# Designing a minibinder for a GmrSD C-terminal domain

The target is the GmrSD restriction endonucleases C-terminal domain-containing protein from Actinomycetes.

Target sequence: MNVDDGHNGCDTRNDILRRDLIDIVLKPGTRGCVVLSGTLHDPYTDKTLGFTRGAATSSSVQIDHVVALSDAWQKGAQQLTPQQRVDFANDPRNLQATDGPTNQKKRDGDAATWLPPNRAYRCTYASRQIAVKTAYHLWVTSAERDALARILGTCSAQP

Starting binder: MKTPFQRLIARHFGPDATLADVRRILERQAEAPDPRGPEAQARFSPENRAWLRSLGLPPDEPKF

Co-folded model of the target and the binder:
Amino acid sequence: MNVDDGHNGCDTRNDILRRDLIDIVLKPGTRGCVVLSGTLHDPYTDKTLGFTRGAATSSSVQIDHVVALSDAWQKGAQQLTPQQRVDFANDPRNLQATDGPTNQKKRDGDAATWLPPNRAYRCTYASRQIAVKTAYHLWVTSAERDALARILGTCSAQP
Amino acid sequence: MKTPFQRLIARHFGPDATLADVRRILERQAEAPDPRGPEAQARFSPENRAWLRSLGLPPDEPKF
Repeated sequence: MNVDDGHNGCDTRNDILRRDLIDIVLKPGTRGCVVLSGTLHDPYTDKTLGFTRGAATSSSVQIDHVVALSDAWQKGAQQLTPQQRVDFANDPRNLQATDGPTNQKKRDGDAATWLPPNRAYRCTYASRQIAVKTAYHLWVTSAERDALARILGTCSAQP
Repeated sequence: MKTPFQRLIARHFGPDATLADVRRILERQAEAPDPRGPEAQARFSPENRAWLRSLGLPPDEPKF
């Protein structure tokens, strides 16, 4: 992922790893940016995963765009400025560390085609989808609206 | 005191937001006209690939 246009000199992947992992170990000499290891309590799957940086292991935890880039492209992102599209791609509200295989199954799916397997997270996932699409003036298809509305209908019953 | 769901809504939509507000937002998002034909809407269009390249990402939906 290209960028750290942010406020701390660290790339976006490491910013989200530091946010989403616990018990992290940082690489010396990187100004606290680079995560060497940690534990992910993955909200998409409800699994606990170990993360270790390395050529064979880094892909076990990936950063998902909650509203996928190609979904957004089809649904209003073409009308954004180039800077707004950079902002969208790097916005922490639209980013989530998760299990690599799960992120690969999601790919560019919208809420009508993919939902987190952890049902307890679906209210948060739906809220994030709607909020990010509001912030960037993105729309939903009728199928997306129906899927998101069904999820929202279950949310007031969760303590 | 807010329930966990009320806190979730407030976090994303503002301190006074309600489920009804979120439902209205969702309906408005679904009412937006789609100005593109099927070919222009393709997720693998040259324009989408150019966007991904401008971010330093591969031409498919990237994992990072």

All structures and binding effects here are inferred by computation, not observed.

## 1. W51F/K63G

What happens when the starting binder, our first template, receives W51F/K63G? Predicted binding is essentially unchanged, and the template stays. In helix 3, phenylalanine keeps tryptophan's contacts with target L69, W73 and R85 but misses A77 and F88. In the tail, glycine only grazes target Q62, where lysine packed. The smaller ring apparently covers enough of its patch.

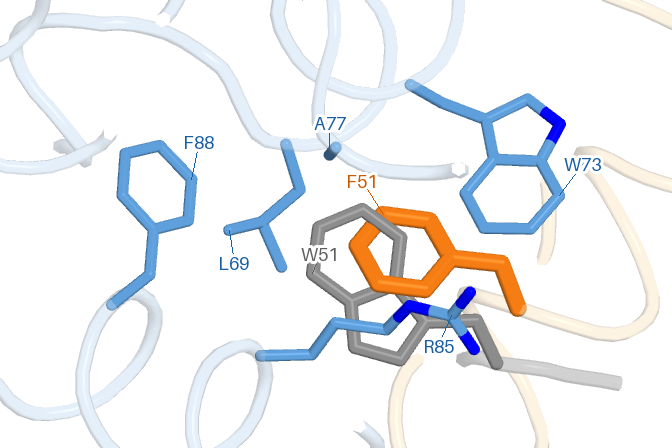
W51F beside target L69, W73, A77, R85 and F88, with the old side chain gray, the new orange and the target blue. Each close-up shows one of several predicted models, with close polar atoms joined by dashes; only those that persist from model to model count as bonds in the text.

## 2. L26V/R36M/R43I/N48V

How does the binder take L26V/R36M/R43I/N48V? The variant is predicted to bind far worse and is dropped. In the template, helix 2's L26 nestles among target I130, R145, L148 and A149, while R36 merely brushes K75. Loop residue R43 forms a salt bridge with target D108, and helix 3's N48 hydrogen-bonds to S70. The variant has no reliable modelled placement, so no single replacement can be blamed.

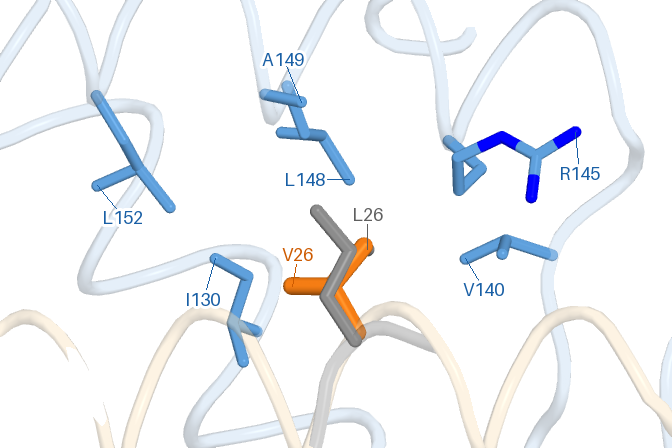
L26V with target I130, R145, L148 and A149.

## 3. R23H/D34N

Does R23H/D34N, removing two charges from helix 2, matter? It is computed to be neutral, so the template remains. Histidine settles against target A149 and L152, and asparagine against W139, where the old side chains hardly reached. Closer contact need not improve a design.

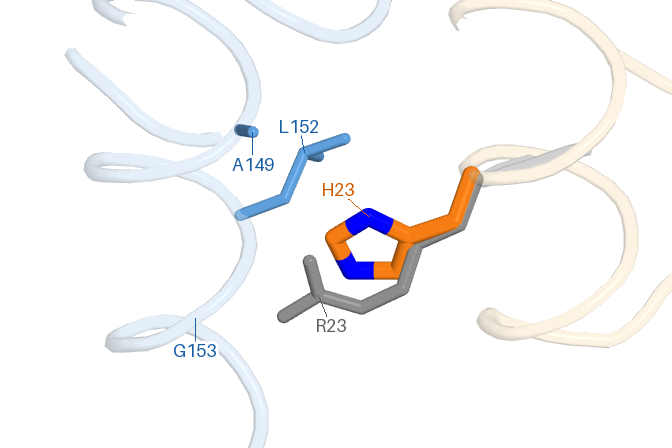
R23H with target A149, L152 and G153.

## 4. F13I/P33S/A42K/F64L

What about F13I/P33S/A42K/F64L? This combination is predicted to destabilize the complex and is discarded. Just after helix 1, isoleucine retains target I130 and A131 but loses S127. The terminal leucine keeps its backbone hydrogen bonds but gives up target M1, T12 and L95. Binder positions 33 and 42 remain peripheral. Lost aromatic packing may contribute, though neither replacement is isolated.

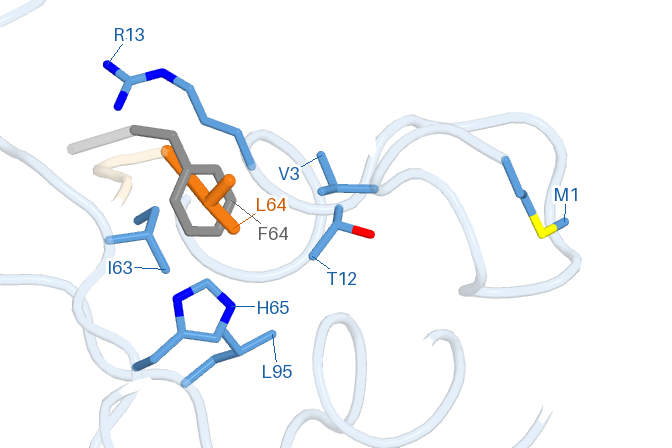
F64L with target M1, T12, R13, I63, H65 and L95.

## 5. K63E

Does reversing a tail charge with K63E count? No real change in binding is predicted, and lysine stays. It lay against target Q62, whereas glutamate skims N103, Q104 and R107, suggesting that neither is an anchor.

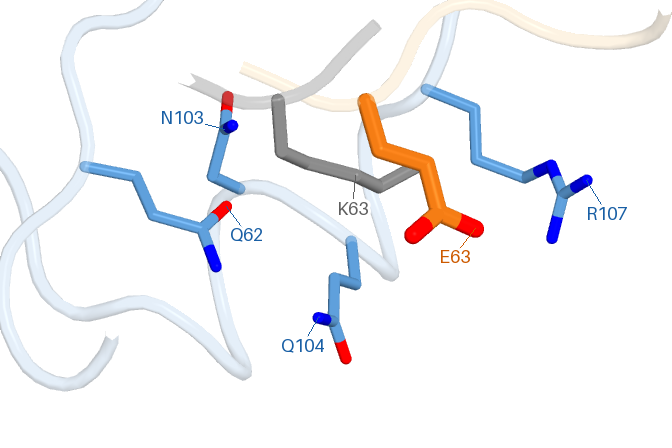
K63E with target Q62, N103, Q104 and R107.

## 6. R23L/P33G/A42P/F64Y

Where does R23L/P33G/A42P/F64Y lead? The variant is expected to be a stronger binder and becomes the template. Helix 2's new leucine packs against target A149, a nonpolar partner that arginine scarcely met, and binder L26 gains target V140. Glycine and proline only brush target W139 and W73, respectively, while tyrosine surrenders phenylalanine's extensive contacts. The contacts do not readily explain the gain, and the credit is shared.

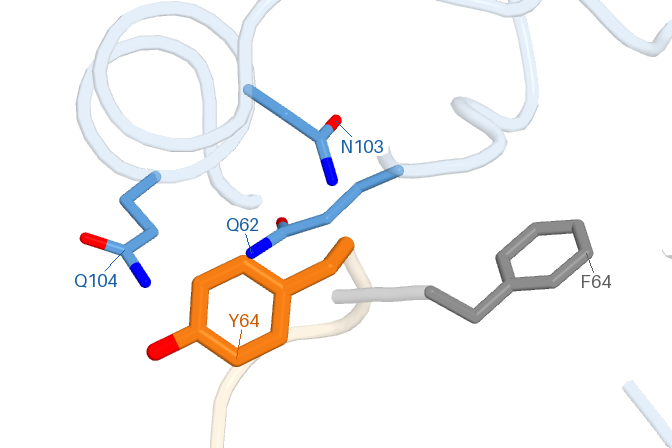
F64Y near target Q62, N103 and Q104, with the old binder overlaid on the new pose.

## 7. L57F

What does a larger side chain after helix 3, L57F, achieve? Binding is predicted to stay level, so leucine is retained. Phenylalanine rests on target M1, H65 and L69, which leucine only grazed, and the binder's tail gains hydrogen bonds. Why these additions bring no benefit is unclear.

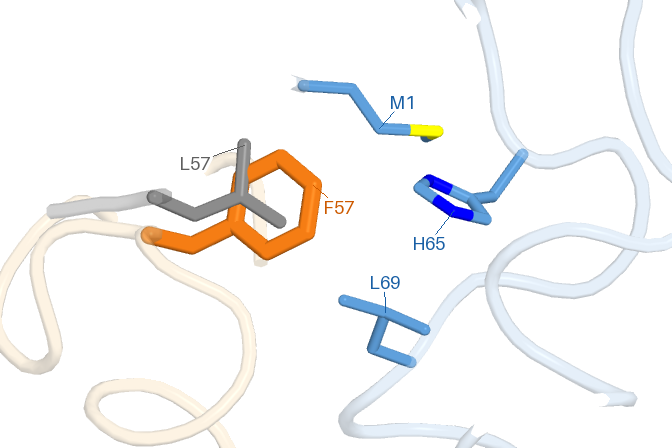
L57F with target M1, H65 and L69.

## 8. A40Y/G56V

And enlarging two loop residues through A40Y/G56V? The computed effect is negligible, and neither is kept. Tyrosine hydrogen-bonds to target Q74, where alanine had no lasting partner. Valine meets target N2 and V3, where glycine brushed M1. The binder also shifts, which may offset these contacts.

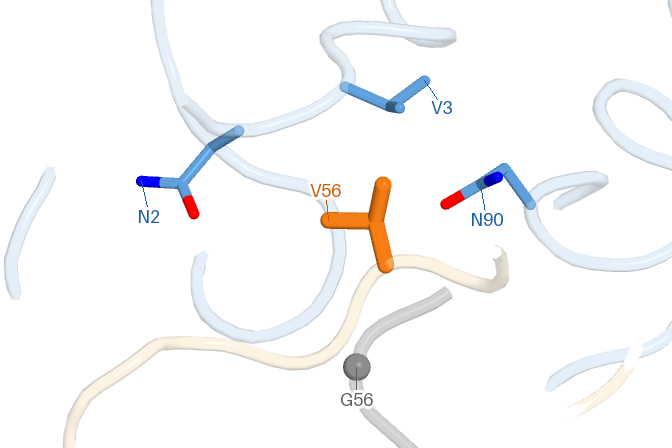
G56V near target N2, V3 and N90, with the old binder overlaid on the new pose.

## 9. F13V/A40S

How do the loop replacements F13V/A40S fare? They are predicted to diminish binding and are set aside. Phenylalanine covered target S127, I130 and A131, while valine holds none of them. Binder position 40 has no stable contact either way. Together with the F13I variant, this suggests that position 13 needs a large side chain.

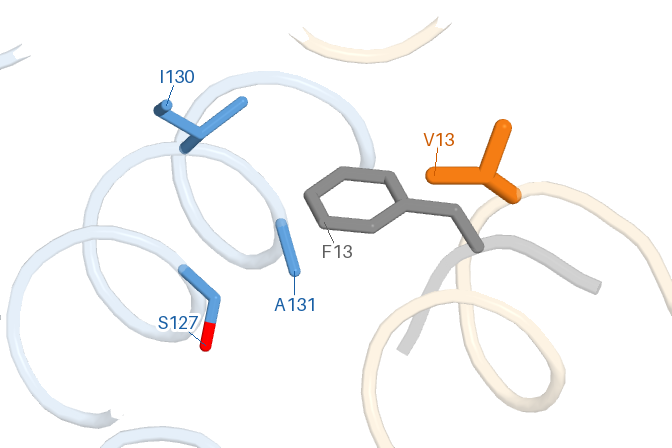
F13V with target S127, I130 and A131.

## 10. N48F

What follows from N48F in helix 3? It is computed to be favorable and enters the template. Here asparagine packed only against target W73, whereas phenylalanine spans L69, S70 and W73. As the sole replacement it earns the credit, probably because its broad ring covers more of this largely hydrophobic patch than a small side chain can.

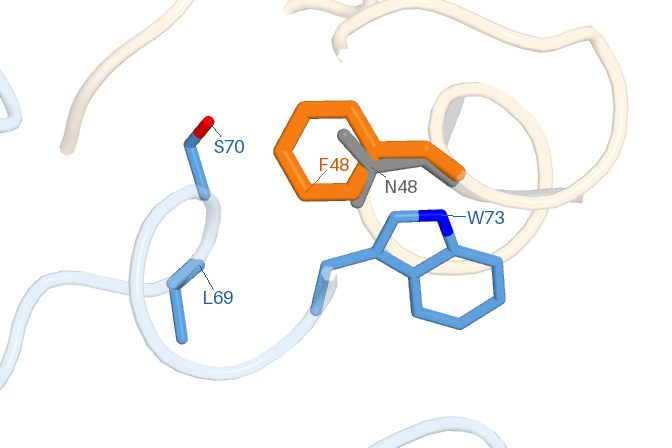
N48F with target L69, S70 and W73.

## 11. H12L/D34R

What comes of H12L/D34R? The pair is predicted to boost binding and is carried forward. In helix 1, histidine contacted target S127, and leucine extends this to R128 and A131. Binder position 34 engages nothing consistently, before or after. Nonpolar packing by leucine is a plausible cause, although a longer-range effect of the charge reversal cannot be excluded.

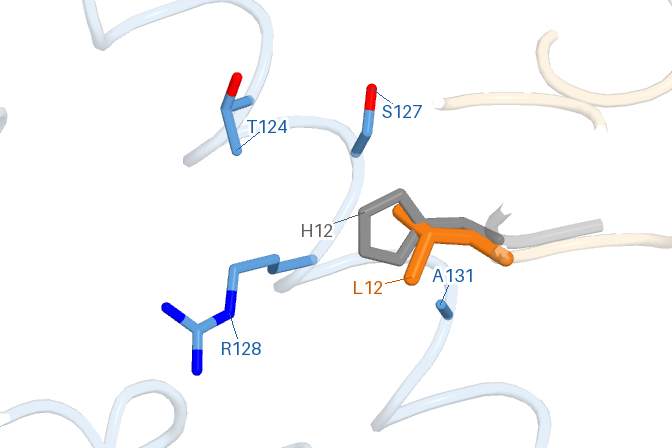
H12L with target T124, S127, R128 and A131.

## 12. K63E

Does K63E act differently on this template? Again it is computed to be neutral and is not adopted. Lysine now forms a salt bridge with target D64, hydrogen-bonds to N103 and lies against R107, while glutamate just skims R107 and D108. Those polar interactions seem dispensable, perhaps because water competes for them.

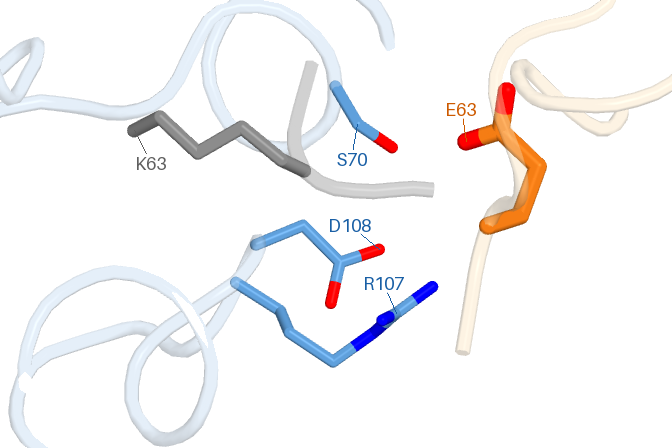
K63E near target S70, R107 and D108, with the old binder overlaid on the new pose.

## 13. F5Y/L8Y/V22T/L57R

What if four hydrophobic residues become more polar, through F5Y/L8Y/V22T/L57R? The variant is expected to be a much weaker binder, so the template stands. In helix 1, Y5 trades target L152 for a hydrogen bond to S127, and Y8 adds R128 to T124. Threonine keeps valine's contact with target I130 and adds L152, while arginine loses leucine's contact with M1. Burying hydroxyl groups against nonpolar surface may be costly, but the replacements cannot be separated.

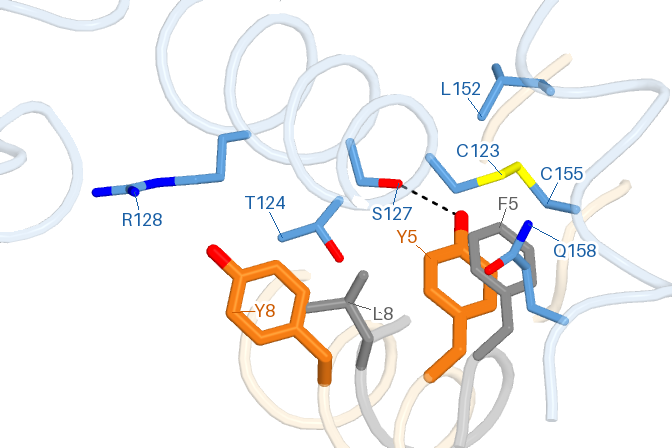
F5Y and L8Y with target C123, T124, S127, R128, L152 and C155.

## 14. I9L/L12F/L19M/E27R

How do helices 1 and 2 respond to I9L/L12F/L19M/E27R? The variant is predicted to bind about equally well and is not kept. Phenylalanine adds target T124 to leucine's contacts, methionine preserves packing on L152, and binder position 9 loses a faint touch on S127. Arginine forfeits glutamate's salt bridge with target R145. Either that bridge matters little or the added packing compensates.

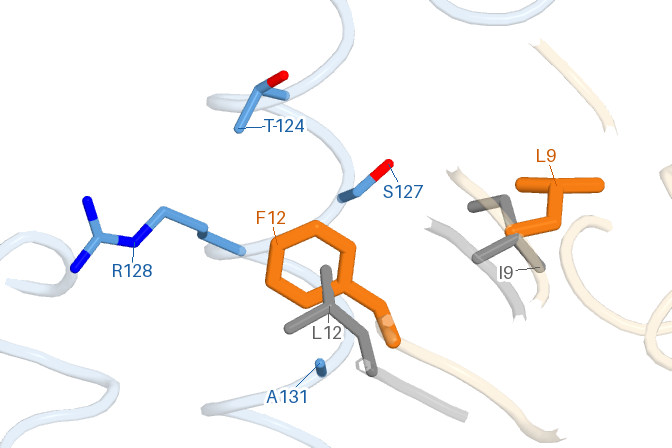
L12F and I9L with target T124, S127, R128 and A131.

## 15. E39Q/K63E

What does E39Q/K63E do? Predicted binding holds steady, as does the template. Loop residue 39 formerly grazed target Q74, but glutamine packs against Q74 and W139 and hydrogen-bonds to Q78. In the tail, glutamate replaces the salt bridge to target D64 with a like-charge approach, yet bonds to H65's backbone. These effects may be small or may cancel.

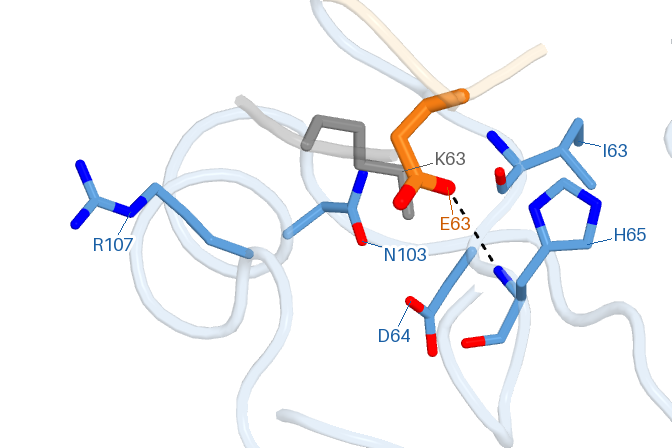
K63E near target D64, H65, N103 and R107, with the old binder overlaid on the new pose.

## 16. E39Q/F44R

And E39Q/F44R, both in one loop? They are computed to make little difference and are left out. Glutamine again meets target Q74 and W139, this time with a backbone hydrogen bond to Q74. Neither residue at binder position 44 stays in contact, so this loop's new interactions appear to add little.

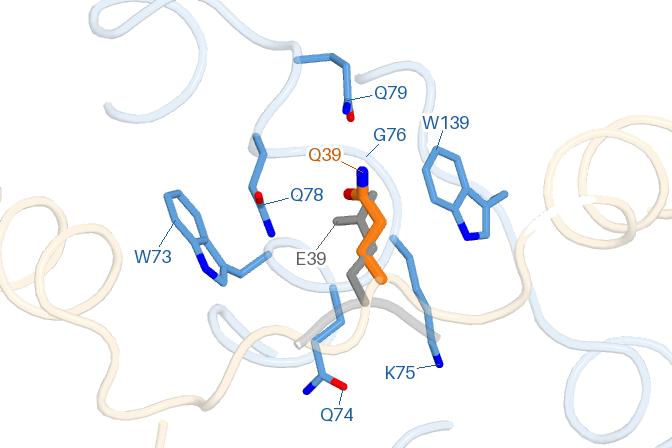
E39Q with target Q74, Q78 and W139.

## What the target wants

The best design is variant 11, which carries H12L/R23L/P33G/D34R/A42P/N48F/F64Y. It has a confidently modelled interface and is predicted to bind far better than the starting binder.

Final binder: MKTPFQRLIARLFGPDATLADVLRILERQAEAGRPRGPEAQPRFSPEFRAWLRSLGLPPDEPKY

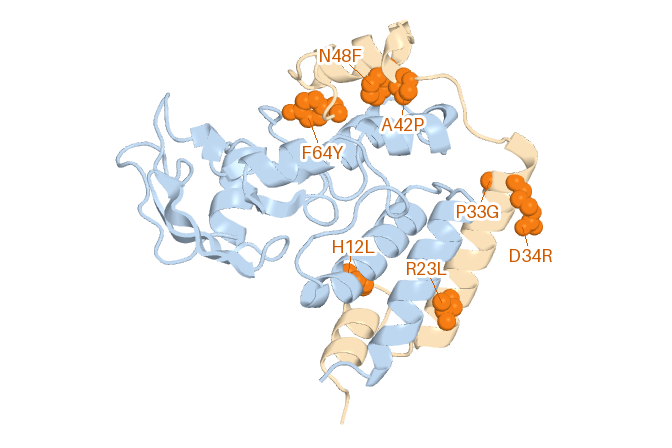
The final complex, with the target pale blue, the binder pale orange and side chains differing from the start as orange spheres.

The predictions favor hydrophobic coverage of two target regions. Along the helices bearing target S127, I130, A131, A149 and L152, the binder presents F5, L8, L12, F13, L19, V22, L23 and L26. Position 13 appears to need bulk, while 12 accepts leucine or phenylalanine. Binder Q29 adds hydrogen bonds to target T134 and the backbone of I130 and V140, though it was never varied.

Around target L69 and W73, the predictions favor aromatics at binder positions 48 and 51, supported by L52 and L55. N48F is the only gain traced to a single replacement.

Extra loop contacts and the charge at binder position 63 show little predicted value. The patterns to avoid, inferred from combined replacements, are shrinking binder F13 or L26 and placing polar groups at hydrophobic positions 5, 8, 22 and 57.